An exposed tyrosine sits on a strand of our target, a DUF6984 domain-containing protein from the Rhizobium/Agrobacterium group, with several acidic residues nearby. The binder is an antibody Fv. All structures and outcomes here are predicted by a model, and none is measured.

Target: MSQAWRDLTNSERQLIELLLAKEFPGAHALRSQLETAKVSAIDAEGSLQFRVSGALANVQQRVPTEGYYFDTEGVDYRPAVNVLLHVVEGKLHELEVYKDDGSAIETSLNAVDISRFHLP

Starting Fv: VH: QVQLQESGPGLVKPSQTLSLTCSFSGFSLSKRSLGVGWIRQPSGKGLEWLAHIFGDDDKYYNPSLKSRLTISKDTSKNQVSLKITSVTAADTAVYFCARALRSANRFDSWGQGTLVTVSS VL: DIQMTQSTSSLSASVGDRVTITCRASQSIGNALNWYQQKPGKAVKLLIYWASKLYSGVPSRFSGSGSGTDYTLTISSLQQEDFATYFCQQGYSNSLTFGQGTKLEIK

Computed backbone of the complex, before any changes:
Amino acid sequence: MSQAWRDLTNSERQLIELLLAKEFPGAHALRSQLETAKVSAIDAEGSLQFRVSGALANVQQRVPTEGYYFDTEGVDYRPAVNVLLHVVEGKLHELEVYKDDGSAIETSLNAVDISRFHLP
Amino acid sequence: QVQLQESGPGLVKPSQTLSLTCSFSGFSLSKRSLGVGWIRQPSGKGLEWLAHIFGDDDKYYNPSLKSRLTISKDTSKNQVSLKITSVTAADTAVYFCARALRSANRFDSWGQGTLVTVSS
Amino acid sequence: DIQMTQSTSSLSASVGDRVTITCRASQSIGNALNWYQQKPGKAVKLLIYWASKLYSGVPSRFSGSGSGTDYTLTISSLQQEDFATYFCQQGYSNSLTFGQGTKLEIK
């Protein structure tokens, strides 16, 4: 269920820039692709497919960078909301969002404070 | 709550095909970074990864067994199947299915396992 | 294939001890190292992923560390329920491999 192509929101852009700030082969090319990127939402969790141009990235891993946050407050077990950046054939492909236990996400990617993201 | 359950024949004769089914709940194979994998353990021995499949039908096989393995999914039934052809006594083991996550290629929820004995 | 070696197959310890289990990869694996706990008659449990990330619901006495080829799982104060077999697993390559396991027994 694709929606119309659009620019990244400020929150989405900040998060993807945080994910791409990590040093790995091809990261520079991916950051350049992000400058002109269009996205379309592909699910209720907020996953995005990409349409990009520019030089292909020399990236070996399908998901070269990822992070997670907790969408609820608490001190006990909390399933994480995972955010994975997929690269296919040298291009930004998808920002995948899913919660560990499959329950509804209470604080969306667009509403969460970026200081709450954890990078492995 | 993520749950997985293995189902298999219990006893298989040498040279036959072993068929296993993993039925799961609490997640779906609609996400590209969620999947199901198969791991086996012969009695008193360690864990051996066999294969896994992700929601986008991306498949990975243990290269030492690849010619004998077929993994497939039925997304509408929340099932993943594994076939192992030309079985021998060396295939006697407990077989586990587990939820596979593309991130770190980890298995974060496991079934209880099903024993398969290959005996004439 | 990337070989994963747990040099100690069995380890005896007492409740309250600090225990360290080691795992060595035959090549660098980029911190894609996961730790699992197995008890007889129970489902296998993920403890640690990405070498040092504690999985949801795992007690804080478990920790992981390491980089490159050398990784460790540490239990800071051993509890009765921690007696089990522990496996490392690399997730770096498209051909996943486990260490052979380290059985932690009551001394």

Numbering runs sequentially along each chain, without an antibody scheme. The tyrosine is target Y98, and heavy-chain K31, L34 and L101 initially pack against it. Each variant is built on and compared with the reference, the best design so far.

Heavy-chain R32->Y, in CDR-H1, decreases predicted affinity. The arginine forms a salt bridge with target E94, which neutral tyrosine cannot do. That loss is a plausible cause, although the variant's pose is uncertain.

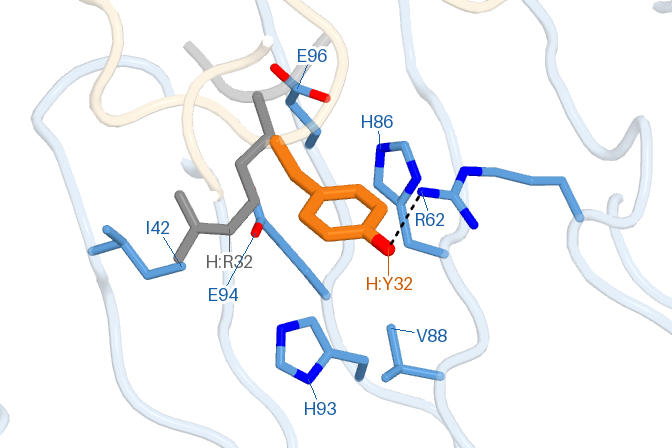
Heavy-chain R32->Y, old side chain in gray and new in orange, with target residues including R62, E94 and E96 in blue. Throughout, dashed lines are the polar contacts of just the one model drawn; some don't hold up in repeat predictions, and the text doesn't count them.

Heavy-chain L34->F, in the same loop, is predicted to be deleterious. Leucine rests against target Y98. A rigid, larger ring may not fit there, but the complex is not modelled reliably enough to tell.

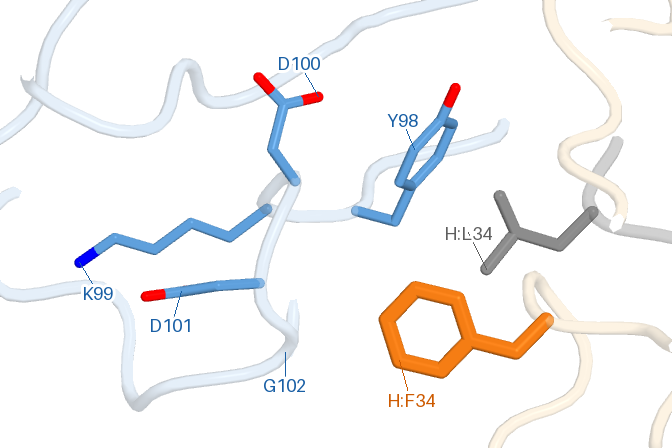
Heavy-chain L34->F beside target Y98, K99 and D100.

With heavy-chain K31->Y/S33->R/L101->E, predicted affinity decreases sharply. In the reference, K31 pairs with target D43 and E45, S33 hydrogen-bonds to target H86 and E96, and L101 covers target Y98. All three chemistries change and no dependable pose emerges, so we cannot divide the blame.

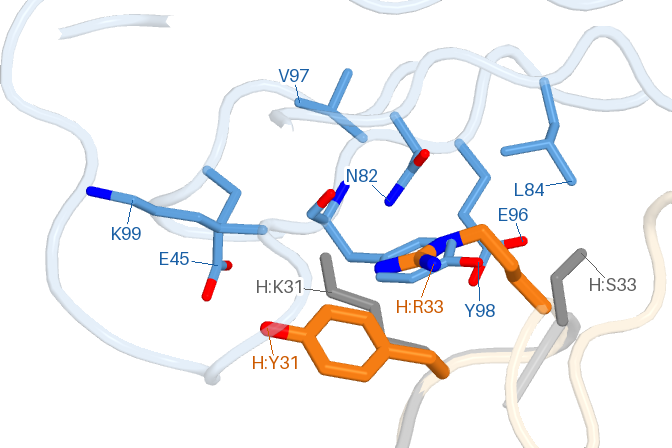
Heavy-chain S33->R and K31->Y, overlaid on the reference pose near target E45, E96 and Y98.

Light-chain K53->Q, in CDR-L2, increases predicted affinity and becomes the reference. Lysine only grazes target Y68, whereas glutamine packs against it and forms a hydrogen bond. The neutral amide seems to suit this tyrosine better, even though heavy-chain K31 loses its packing on target Y98.

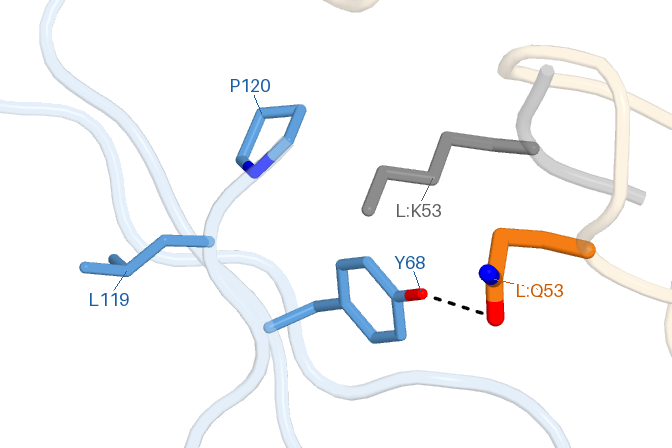
Light-chain K53->Q with target Y68, L119 and P120.

Heavy-chain D56->T/L101->Y/R102->T lowers predicted affinity. The new tyrosine reaches target N82 and L84 as well as Y98. However, position 56 gives up a salt bridge with target R62, and position 102 loses most of its packing on that arginine. Extra contact at one position need not improve the whole interface.

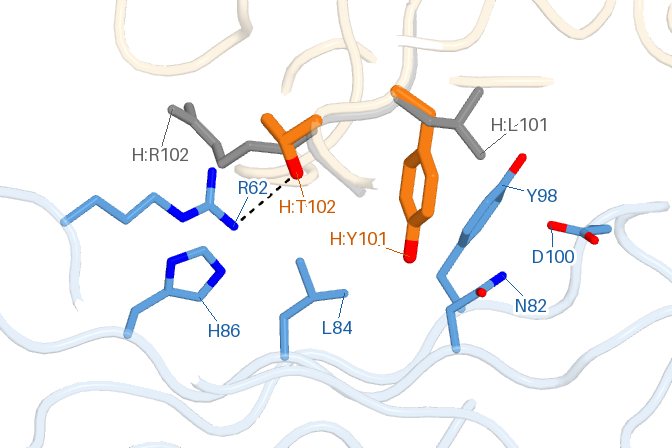
Heavy-chain L101->Y and R102->T near target R62, N82, L84 and Y98.

Heavy-chain L101->T, in CDR-H3, is predicted to be beneficial and is carried forward. Threonine touches target Y98 much more lightly than leucine, while heavy-chain K31 regains its packing there. Perhaps the smaller side chain lets its neighbours settle around the ring.

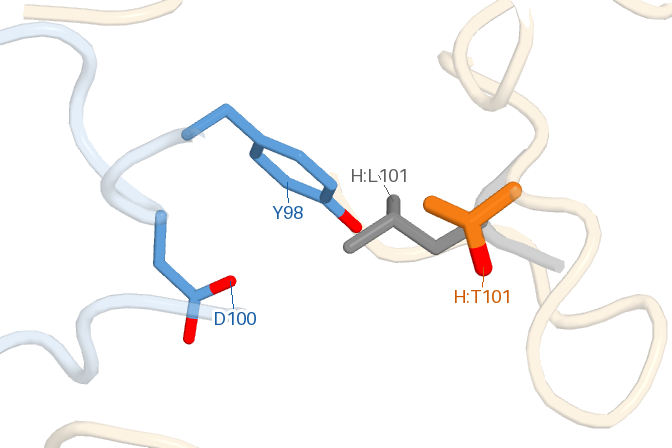
Heavy-chain L101->T beside target Y98 and D100.

Heavy-chain S33->D/R99->S/S103->T is predicted to be strongly deleterious. The original residues all make hydrogen bonds: S33 to target H86 and E96, R99 to the backbone of target D100, and S103 to target E66. The variant cannot be placed with confidence. Repulsion between aspartate and target E96 is one possible cause, but it is not isolated.

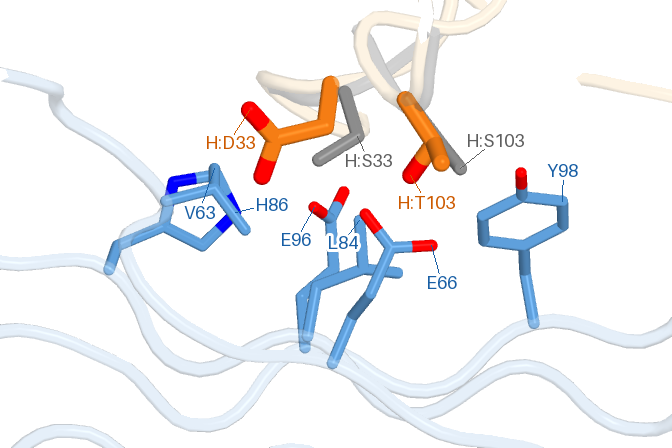
Heavy-chain S33->D and S103->T, overlaid on the reference pose near target E66, H86 and E96.

Applied to the current reference, heavy-chain R32->Y again decreases predicted affinity. This time there is a pose to read. The backbone hydrogen bond to target E96 survives, but the salt bridge to target E94 goes, as does the bond from heavy-chain S33 to target H86. Both backgrounds suggest that the charge matters.

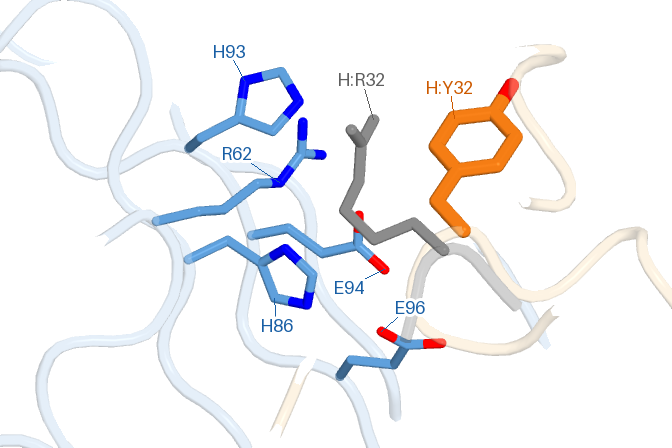
Heavy-chain R32->Y with target H86, E94 and E96.

Combining heavy-chain L34->I/D108->L with light-chain A32->N increases predicted affinity, and all three mutations enter the reference. Isoleucine keeps the packing on target Y98, leucine removes a negative charge near target D100, and light-chain position 32 has no stable contact before or after. Relief of repulsion is a reasonable explanation, though no mutation earns individual credit.

The neighbours also adjust. Heavy-chain S33 now packs against target Y98, heavy-chain T101 hydrogen-bonds to it, and heavy-chain K31 bonds to target S47. The links from heavy-chain S33 to target H86 and heavy-chain D56 to target R62 are lost.

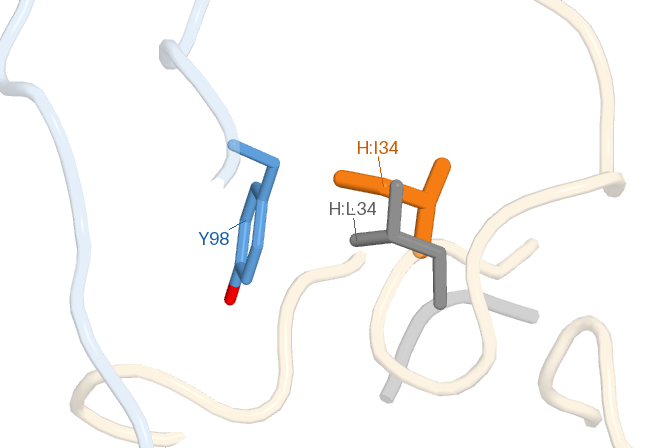
Heavy-chain L34->I next to target Y98.

Heavy-chain R102->W brings a large decrease in predicted affinity. Arginine lies against target L84, while tryptophan lies against target R62 and P64. Elsewhere, heavy-chain K31, T101 and S103 lose hydrogen bonds to target S47, Y98 and N82, respectively, although heavy-chain S33 and S103 gain others. The bulky ring may shift how the loops sit.

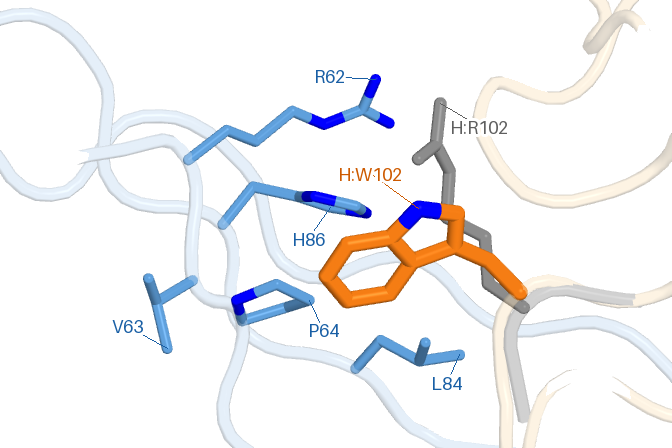
Heavy-chain R102->W among target R62, P64 and L84.

Light-chain G91->K, in CDR-L3, is predicted to be highly deleterious. Neither residue contacts the target consistently, and light-chain Q53 merely loses packing against target F70. The contacts do not explain so large an effect.

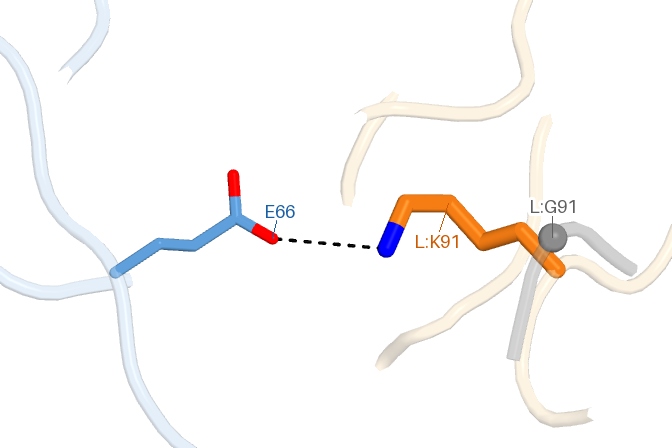
Light-chain G91->K near target E66, with the reference binder overlaid on the variant's pose.

For heavy-chain K31->G, predicted affinity falls steeply. This lysine forms salt bridges with target D43 and E45, hydrogen-bonds to target S47 and the V97 backbone, and packs along target Y98. Glycine offers neither charge nor reach, which probably explains the decrease, though the new pose is unresolved.

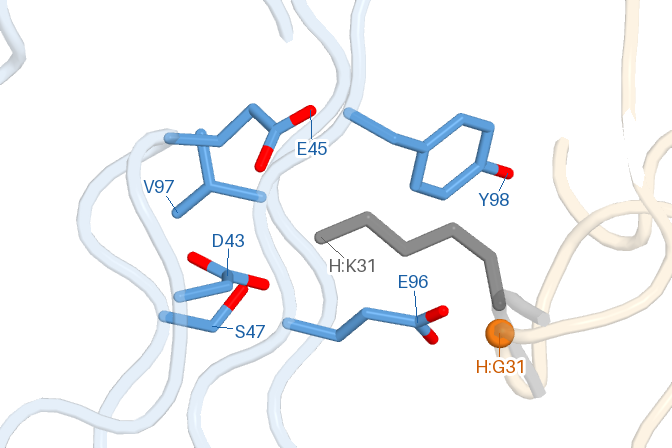
Heavy-chain K31->G, overlaid on the reference pose near target D43, E45, S47 and Y98.

Heavy-chain S103->D/R106->S with light-chain S56->M greatly decreases predicted affinity. Heavy-chain S103 bonds to target E66 and N82, heavy-chain R106 engages target N82 and D100, and light-chain S56 fits against target Y77 and R78. No trustworthy pose results. Adding an acid and removing a base probably suits this acidic surface poorly, but methionine may contribute too.

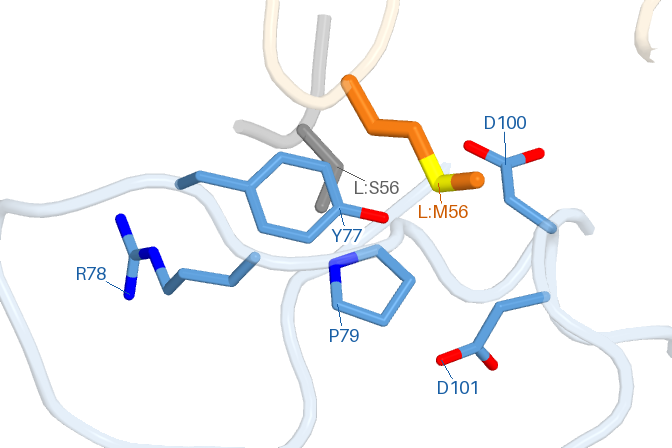
Light-chain S56->M beside target Y77, R78 and P79.

On its own, heavy-chain S103->F is predicted to be severely deleterious. Phenylalanine lacks the hydroxyl that bonds to target E66 and N82, and needs much more room. With the pose in doubt, either could be responsible.

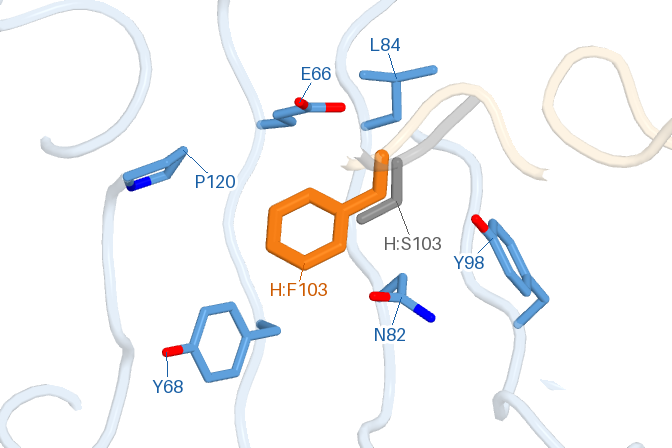
Heavy-chain S103->F among target E66, N82 and Y98.

Light-chain Y55->L decreases predicted affinity. Tyrosine just brushes target D100, and leucine makes no lasting contact. Heavy-chain L108 gains packing on target D100, but heavy-chain K31 and T101 lose hydrogen bonds and heavy-chain R102 leaves target L84. The tyrosine may support the interface indirectly.

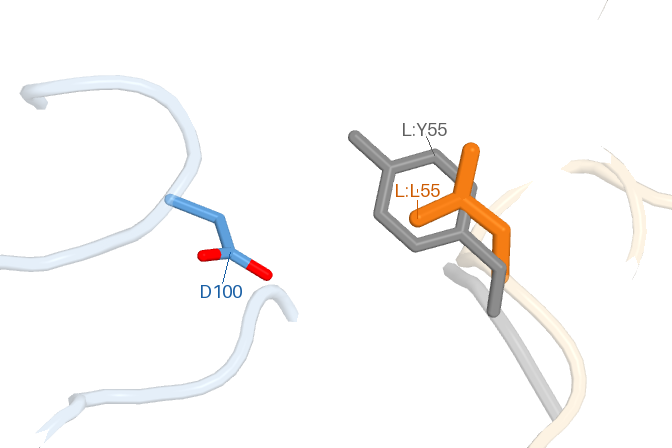
Light-chain Y55->L near target D100.

The best design overall carries heavy-chain L34->I/L101->T/D108->L and light-chain A32->N/K53->Q. Its predicted affinity is far above that of the start, and its interface is modelled confidently.

Final Fv: VH: QVQLQESGPGLVKPSQTLSLTCSFSGFSLSKRSIGVGWIRQPSGKGLEWLAHIFGDDDKYYNPSLKSRLTISKDTSKNQVSLKITSVTAADTAVYFCARATRSANRFLSWGQGTLVTVSS VL: DIQMTQSTSSLSASVGDRVTITCRASQSIGNNLNWYQQKPGKAVKLLIYWASQLYSGVPSRFSGSGSGTDYTLTISSLQQEDFATYFCQQGYSNSLTFGQGTKLEIK

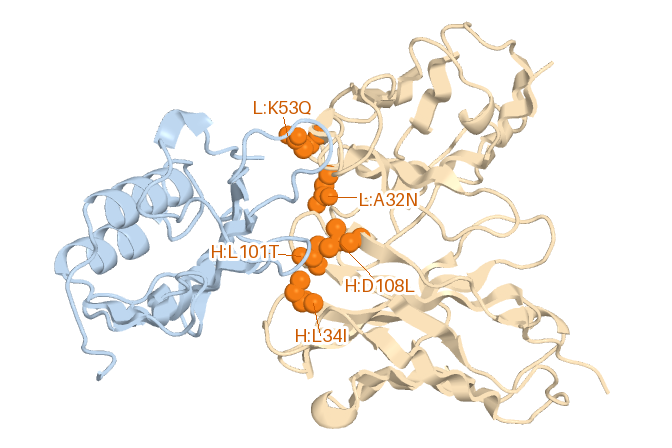
The final complex, target in pale blue and binder in pale orange, with side chains that differ from the start as orange spheres.

What does this target want? The predictions favor positive side chains facing its acids: heavy-chain K31 at target D43 and E45, heavy-chain R32 at target E94 and, less directly tested, heavy-chain R106 at target D100. They favor small hydroxyl residues at heavy-chain 33 and 103, bonding to target E96 and E66. Around target Y98 they prefer modest side chains such as heavy-chain I34 and T101, and at target Y68 the amide of light-chain Q53.

They argue against aromatic bulk at heavy-chain 32, 34, 102 and 103 and, on the evidence of combined mutations, against acids facing the target's own. They also favor keeping light-chain Y55 and G91, although these make little or no direct contact.